Substitutions in a minibinder against a putative pre-16S rRNA nuclease

The target was a putative bacterial pre-16S rRNA nuclease.

Target sequence: MSQKLERILGLDVGTKRIGVAISDPLRVFSREVGLVLRTSDESAYFEIKKICDEYGVLEIVVGVPYNDDGSVGSQAQNCIDFAKPLESFYKVSYYDERFSSQSAEELLRKEGKKYTKNKGLVDIKSACLILQDYLSSHTD

Starting binder sequence: HLPGLSEEESEELAKVMQAEMGKKVMEAFRRFLEEGESAETMIREVKRLLRKYAMYMTSDEQYNAATAAAATIAALIALKQ

Computed backbone of the complex, before any changes:
């Protein structure tokens, strides 16, 4: 079989927390996995590796919040810098968040969830949206 | 719910569309098993069907069911390989 049946991981990298989503093996849908606390980057890489080993993941999508003009601001640089060491072990793709038409807060509000008391919910939902948008634009 | 439809109308349309998706997925699987179509062709068709019908899903339960179905289909393909 030449068709890959491997899940893709999606990351929303924040300064304190990383939202994690994962695809199904057919790479059609994304779902929530959880939250990785960024107490150190080394501990975050260890937790991400555990998730990847559990699901057989070899490919990671990282959302990048470029400035409106396409330049790399501090938030985008932080995401790229965090993901750079992962490139040695995974195929890392960077998804340009300027093309997203939905916000995690808006979706959580429509679902009636109280995200202002649980910032991790926003991070996780954002990872789901990043991954879903990537999957929808990349059909292979 | 879907634009231009009530919540009840959207749910009923979603159920009908999921049933049609299921029939087409099973036919794609039948062609793989019985008519010698390649696994690659069947996977491509299943992915196309799932993406096409995703726009009609109106609830977390329907979305989670579709995600589980995709994983189940992948597992069945692996067992037949």
């Amino acid at each position: 079989m030449s068709q890959k049946l491997e899940r893709i991981l999606g990351l929303d990298v924040g300064t304190k927390r990383i939202g994690v989503a994962i695809s199904d093996p057919l790479r059609v849908f994304s779902r929530e996995v959880g939250l990785v606390l960024r107490t150190s980057d080394e501990s975050a890489y260890f937790e991400i590796k555990k998730i990847c080993d559990e699901y057989g993941v070899l490919e990671i999508v990282v959302g990048v919040p470029y400035n409106d003009d396409g330049s790399v601001g501090s938030q985008a640089q932080n995401c790229i810098d965090f993901a750079k060491p992962l490139e040695s072990f995974y195929k890392v793709s960077y998804y340009d968040e300027r093309f997203s038409s939905q916000s995690a807060e808006e979706l959580l509000r429509k679902e009636g969830k109280k995200y202002t008391k649980n910032k991790g919910l926003v991070d996780i939902k954002s990872a789901c949206l990043i991954l879903q948008d990537y999957l929808s634009s990349h059909t292979d | 719910h879907l634009p231009g439809l009530s919540e009840e109308e959207s749910e009923e349309l979603a159920k009908v569309m999921q049933a049609e998706m299921g029939k087409k997925v099973m036919e794609a699987f039948r062609r793989f098993l019985e008519e010698g179509e390649s696994a690659e062709t069947m996977i491509r068709e299943v992915k196309r069907l799932l993406r096409k019908y995703a726009m009609y899903m109106t609830s977390d339960e329907q979305y989670n069911a579709a995600t589980a179905a995709a994983a189940t289909i992948a597992a069945l393909i692996a067992l037949k390989q």

All structures and binding effects described here came from computational prediction, and none was measured at the bench.

1. The first mutant gave the binder valine in place of Arg51, leucine in place of Tyr63 and Gln81, and tyrosine in place of Ala74. On the target, Arg51 had hydrogen-bonded to the Arg27 backbone and Tyr63 to the Ser30 backbone and Gln132, while Ala74 lay against Pro25 and Leu26, and Gln81 grazed Met1. The mutant was predicted to bind much more weakly than the starting design, which remained the baseline. No reliable complex emerged, possibly because of lost hydrogen bonds or crowding at position 74.

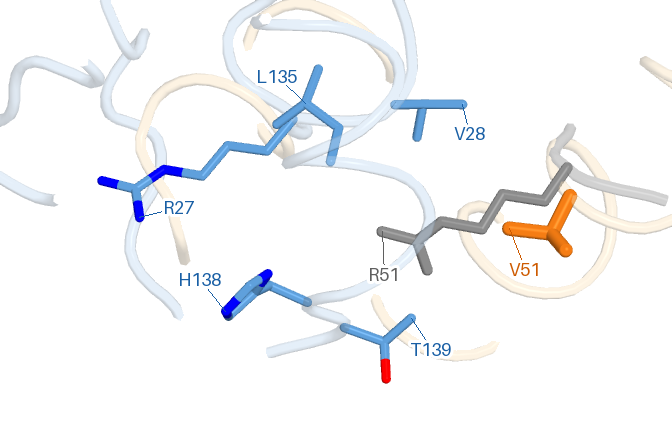
Valine in place of Arg51, overlaid on the baseline pose near target Arg27, Val28 and Thr139, with the old side chain gray, the new one orange and target residues blue. The close-ups each come from a single predicted structure, whose polar contacts are dashed; the text counts only contacts that most of the models share.

2. Phenylalanine was put in place of Lys47, asparagine in place of Arg51, isoleucine in place of Ala70 and threonine in place of Ile73. Lys47 and Arg51 had hydrogen-bonded to the backbone of the target's Leu26–Arg27 loop segment, and Ala70 and Ile73 had flanked its Leu26. Predicted binding was far weaker, with no dependable pose. Phenylalanine cannot donate lysine's hydrogen bond, though any of these substitutions could have contributed.

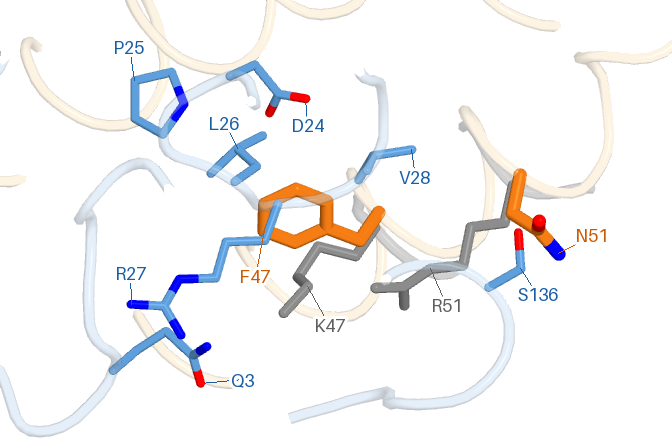
Phenylalanine in place of Lys47 and asparagine in place of Arg51, overlaid on the baseline pose near target Leu26, Arg27 and Val28.

3. This mutant had lysine in place of Ala54, which had brushed target Phe29, and leucine in place of Ala70, which had rested on target Asp24 and Leu26. It was predicted to bind much more weakly and could not be placed with confidence. Both substitutions added bulk, perhaps where the target's loop left little room.

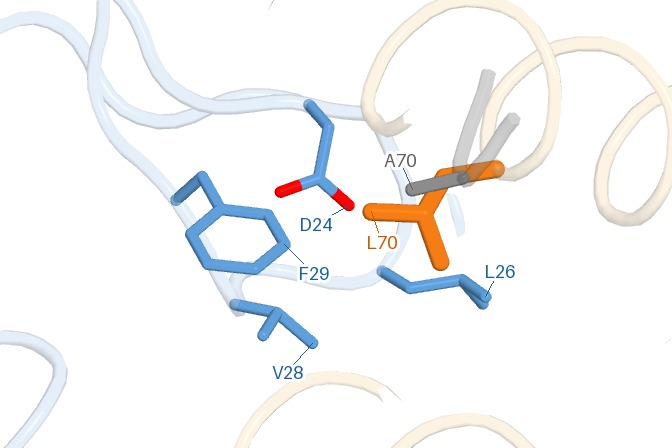
Leucine in place of Ala70, near target Asp24 and Leu26.

4. Threonine stood in place of Ile43, isoleucine in place of Lys47 and Ala70, and leucine in place of Gln81. Lys47 and Ala70 had engaged target Leu26, whereas the other two had only skimmed the target. The model predicted far weaker binding and gave no trustworthy arrangement. Removal of the lysine and enlargement of position 70 were again plausible causes.

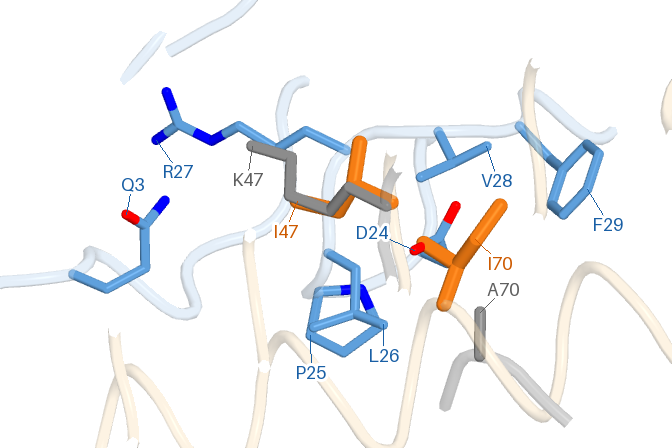
Isoleucine in place of Lys47 and Ala70, overlaid on the baseline pose near target Asp24, Leu26 and Val28.

5. The binder received leucine in place of Val46, marginally in contact with target Leu26, and histidine in place of Arg51, which had reached target Arg27, Val28 and Thr139. It was predicted to bind much more weakly, and its placement was uncertain. Histidine, shorter and usually uncharged, may have been a poor stand-in for arginine.

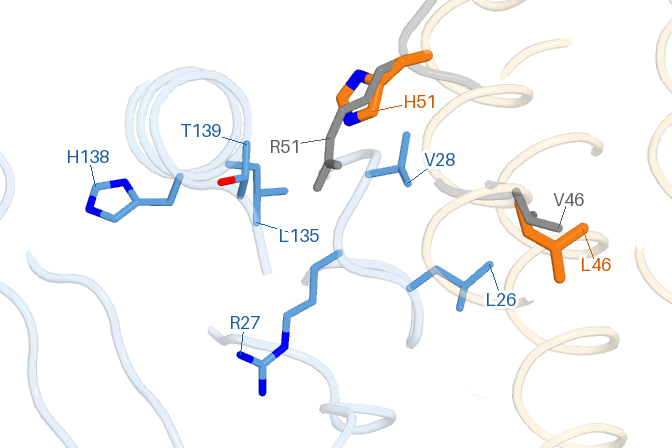
Histidine in place of Arg51 and leucine in place of Val46, near target Leu26, Arg27 and Thr139.

6. Methionine was introduced in place of Ile43, which had grazed target Leu5 and Leu26, with serine in place of Arg51, the partner of the target's Arg27 backbone. Much weaker binding was predicted, without a credible complex. Serine probably lacked the reach of arginine, although the methionine's effect could not be separated.

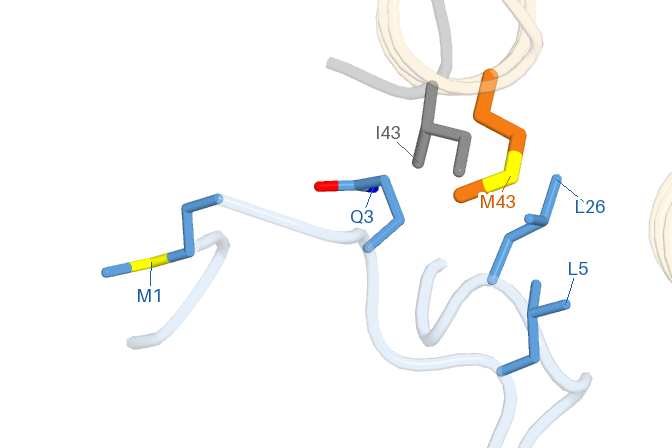
Methionine in place of Ile43, near target Leu5 and Leu26.

7. This mutant had leucine in place of Ile43 and valine in place of Thr67. The old residues had made only glancing contacts, Ile43 with target Leu5 and Leu26, and Thr67 with target Asp24 and Phe29. It was predicted to bind much more tightly and became the baseline. Leu43 met target Gln3, Val67 lightly touched target Arg7, Asp24 and Pro25, and the binder shifted. Its Tyr63 left Phe29 and Ser30 to lie against Asp24 and hydrogen-bond to Arg7, its Gln62 took up Phe29, and its Arg51 released the Arg27 backbone. Exchanging threonine's hydroxyl for a methyl group may have favored this seating, but neither substitution was tested alone.

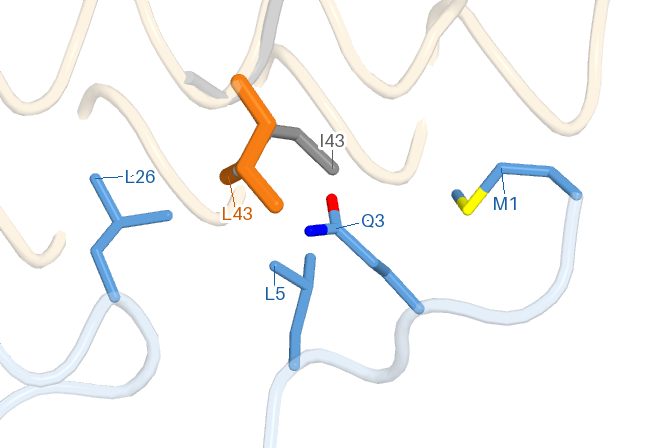
Leucine in place of Ile43, near target Gln3, Leu5 and Leu26.

8. Alanine went in place of Val46, glutamine in place of Leu50, leucine in place of Arg51 and glutamate in place of Asp60. On the target, Val46 had brushed Leu26, Leu50 had covered Val28 and Phe29, Arg51 had leaned on Thr139, and Asp60 had formed a salt bridge with Arg31. Relative to the new baseline, binding was predicted to be far weaker, and no reliable pose was found. A polar amide on a hydrophobic patch was one likely liability, and loss of the arginine another.

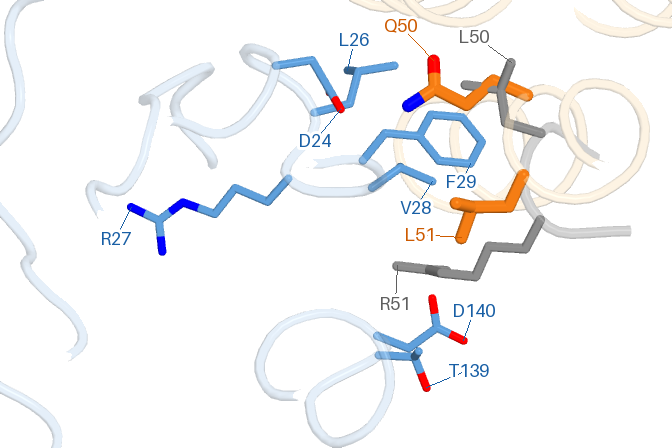
Leucine in place of Arg51 and glutamine in place of Leu50, overlaid on the baseline pose near target Val28, Phe29 and Thr139.

9. The mutant contained serine in place of Glu40, at the fringe near target Met1, and asparagine in place of Ala66, which had sat against target Asp24 and Phe29. It was predicted to bind much more weakly, with no dependable docking. Position 66 may have been too confined for anything much larger than alanine.

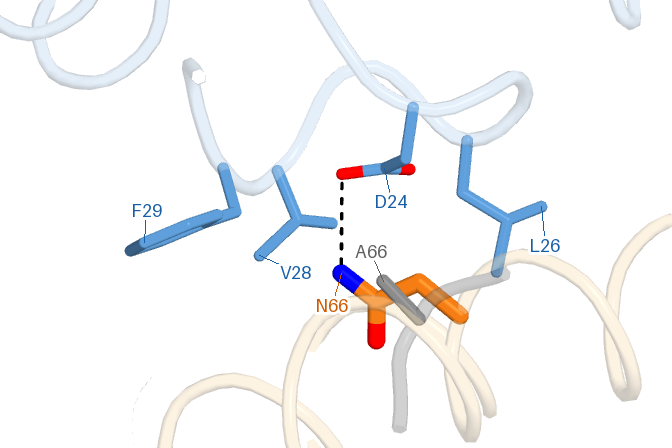
Asparagine in place of Ala66, near target Asp24 and Phe29.

10. Arginine was set in place of Ala39, valine in place of Leu50 and Ile73, and leucine in place of Arg51. Ala39 had skimmed target Met1, and Ile73 target Leu5 and Leu26, while Leu50 had contacted Val28 and Phe29, and Arg51 Thr139. The prediction was for much weaker binding. Arg39 grazed target Leu5 and Leu51 moved onto Val28 and Phe29, but Val50 kept only Phe29, Val73 made no lasting contact, and binder Lys47 lost its hold on Leu26. The shorter side chains seemed to loosen the grip on the loop.

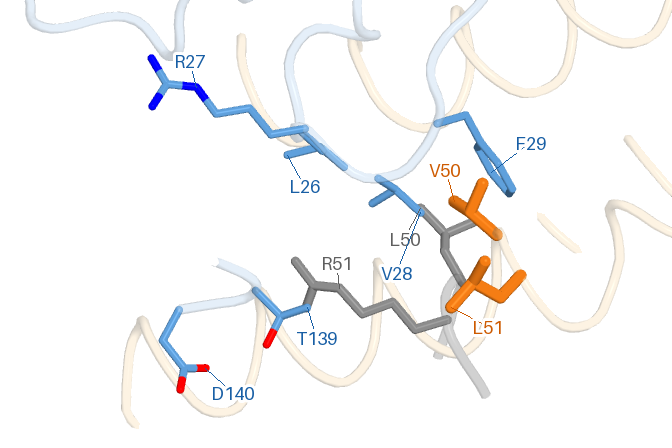
Leucine in place of Arg51 and valine in place of Leu50, near target Val28, Phe29 and Thr139.

11. Glutamate was tried in place of Lys47, the hydrogen-bond donor to the target's Leu26 backbone, with tryptophan in place of Gln62, a neighbor of target Phe29. This mutant was predicted to bind far more weakly and had no convincing pose. Glutamate cannot ordinarily donate to a backbone carbonyl, and the bulky tryptophan may also have interfered.

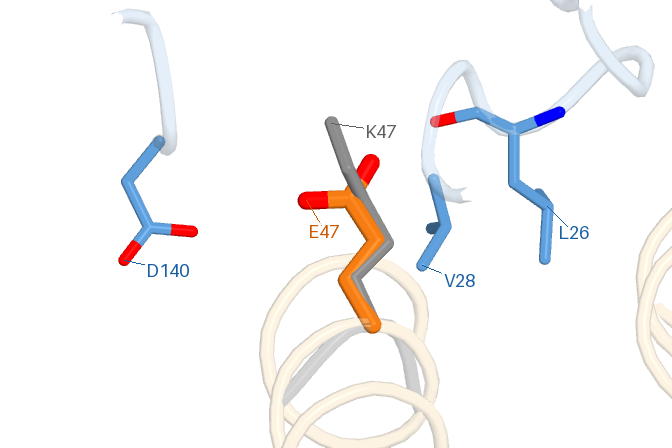
Glutamate in place of Lys47, overlaid on the baseline pose near target Leu26, Val28 and Asp140.

12. The substitutions were leucine in place of Lys47 and glutamine in place of Arg51, whose side chains had contacted target Leu26 and Val28, and target Thr139, respectively. Predicted binding became much weaker, and the complex was poorly defined. Hydrocarbon at 47 and a neutral amide at 51 apparently did not make up for two long, basic side chains.

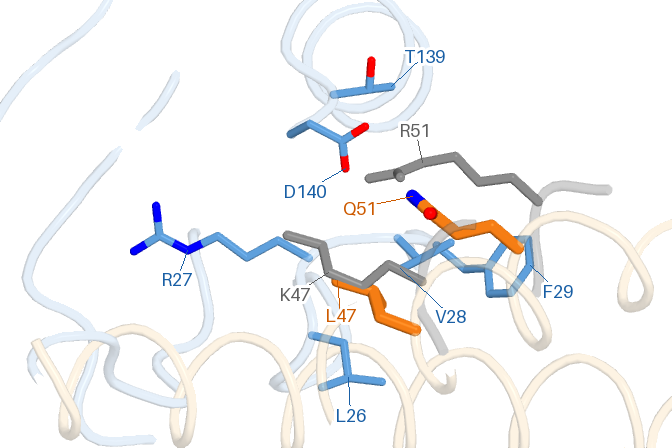
Glutamine in place of Arg51 and leucine in place of Lys47, overlaid on the baseline pose near target Leu26, Val28 and Thr139.

13. Phenylalanine in place of Leu50 was combined with methionine in place of Ala66. Both old residues had touched target Phe29, with Leu50 also meeting Val28 and Ala66 meeting Asp24. The pair was predicted to bind much more weakly. Phe50 added target Leu26 to its contacts and Met66 kept only Phe29, but the binder moved. Its Tyr63 returned to Phe29 and Ser30, giving up Arg7, and its Lys47 lost the Leu26 hydrogen bond. The added bulk probably pushed it out of the preferred position.

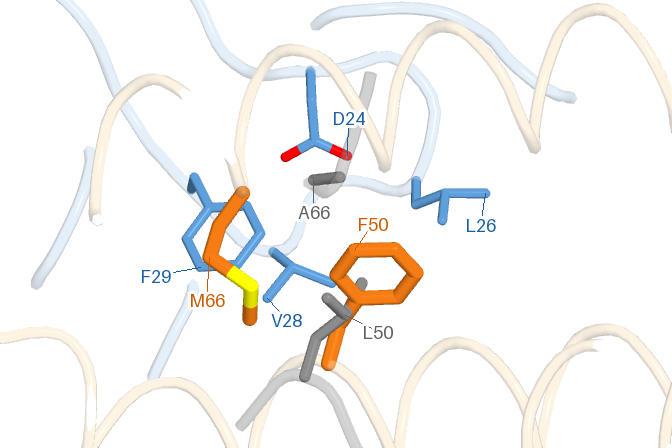
Phenylalanine in place of Leu50 and methionine in place of Ala66, near target Asp24, Leu26, Val28 and Phe29.

14. This mutant carried leucine in place of Met21, valine in place of Glu34, isoleucine in place of Leu43 and arginine in place of Gln62. The first two had no steady contact with the target, while Leu43 touched its Gln3 and Gln62 its Phe29. Binding was predicted to be tighter, and all four substitutions entered the baseline. Ile43 and Arg62 kept the same partners, Leu21 and Val34 remained off the interface, and binder Val67 settled against target Asp24. These small differences did not clearly explain the gain. Since position 43 had reverted, Val67 seemed the likelier source of the earlier improvement.

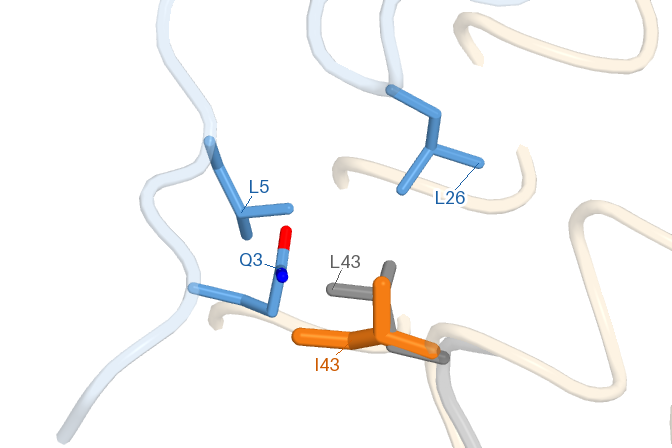
Isoleucine in place of Leu43, near target Gln3, Leu5 and Leu26.

15. Glutamine was used in place of Arg51, histidine in place of Tyr63, methionine in place of Ala66 and leucine in place of Ala74. In this baseline, Arg51 hydrogen-bonded to the target's Thr139 backbone and Tyr63 to its Arg7 and Arg31, while Ala66 adjoined Asp24 and Phe29, and Ala74 grazed Leu5. The mutant was predicted to bind far more weakly and yielded no reliable structure for the complex. Shortened hydrogen-bonding side chains and enlarged alanines were both possible causes.

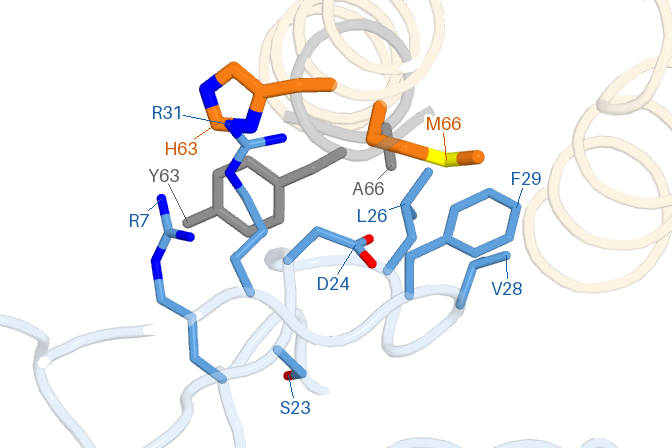
Histidine in place of Tyr63 and methionine in place of Ala66, near target Arg7, Asp24, Phe29 and Arg31.

16. Glutamine returned in place of Arg62, beside target Phe29, along with isoleucine in place of Thr72, which had no persistent target contact. Predicted binding was essentially unchanged, and the baseline was kept. Gln62 still lay against Phe29, Ile72 stayed clear of the target, and binder Glu40 gained a contact with target Gln3. A positive charge at 62 therefore appeared dispensable.

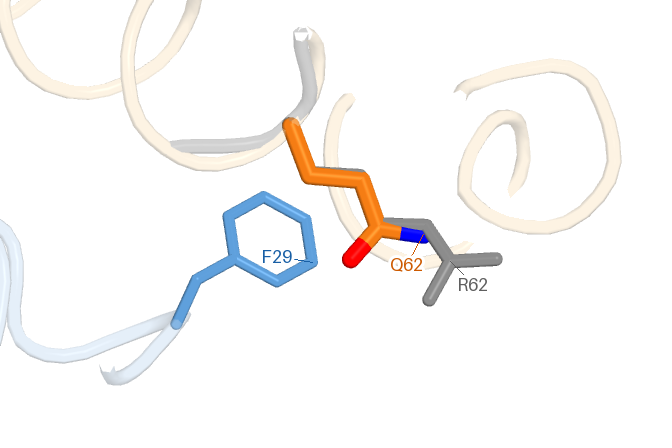
Glutamine in place of Arg62, near target Phe29.

17. Serine was put in place of Arg51, which had bonded to the target's Thr139 backbone, and glutamate in place of Arg62, next to target Phe29. The result was predicted to bind much more weakly, with no secure pose. Every mutant lacking Arg51 had fared poorly, which pointed to the serine, although a negative charge at 62 may also have been unfavorable.

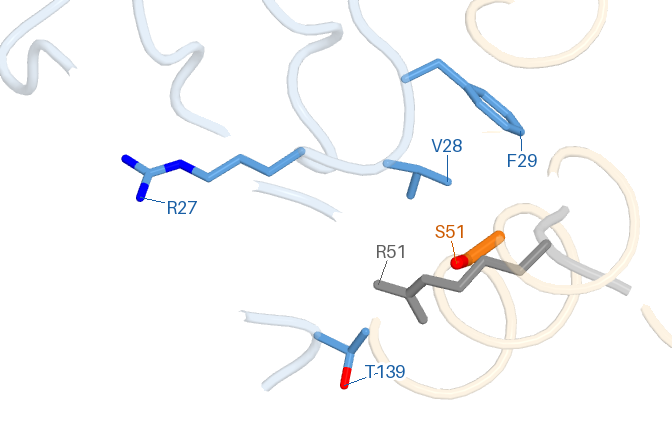
Serine in place of Arg51, overlaid on the baseline pose near target Val28, Phe29 and Thr139.

Mutant 14 was the best design overall, with a confidently modelled interface, and was predicted to bind much more tightly than the starting binder. It differed from that binder by Leu21, Val34, Arg62 and Val67.

Final binder sequence: HLPGLSEEESEELAKVMQAELGKKVMEAFRRFLVEGESAETMIREVKRLLRKYAMYMTSDERYNAAVAAAATIAALIALKQ

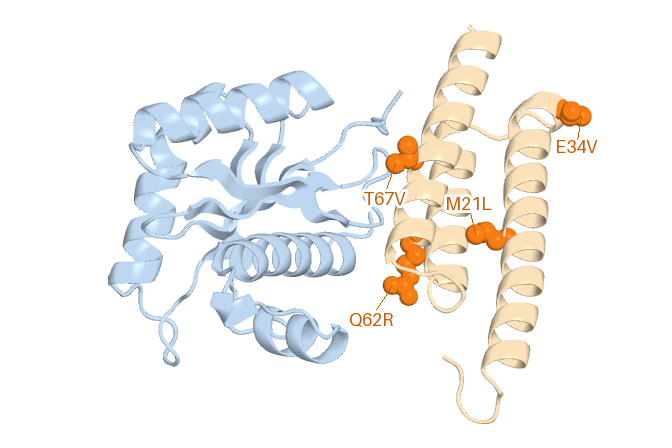
The final complex, with the target pale blue, the binder pale orange and side chains that differ from the start as orange spheres.

The predictions favored a binder whose second and third helices enclosed the target's loop from Asp24 to Phe29. Hydrophobic residues of moderate size suited this surface: Leu50 against target Val28 and Phe29, Ile73 against Leu5 and Leu26, and Val67 against Asp24. Alanines at binder positions 54, 66 and 70 seemed to let the helices approach closely. Long hydrogen-bonding side chains completed the interface, with binder Lys47 reaching the target's Leu26 backbone, Arg51 its Thr139 backbone, and Tyr63 its Arg7 and Arg31. There was some latitude at position 43, for isoleucine or leucine, and at 62, for glutamine or arginine.

The predictions disfavored replacing Lys47, Arg51 or Tyr63, enlarging the interface alanines, and making Leu50 smaller, polar or aromatic. Because every mutant combined substitutions, these preferences were inferred from patterns, of which the most frequently repeated were retention of Arg51 and Lys47 and small side chains at 66 and 70.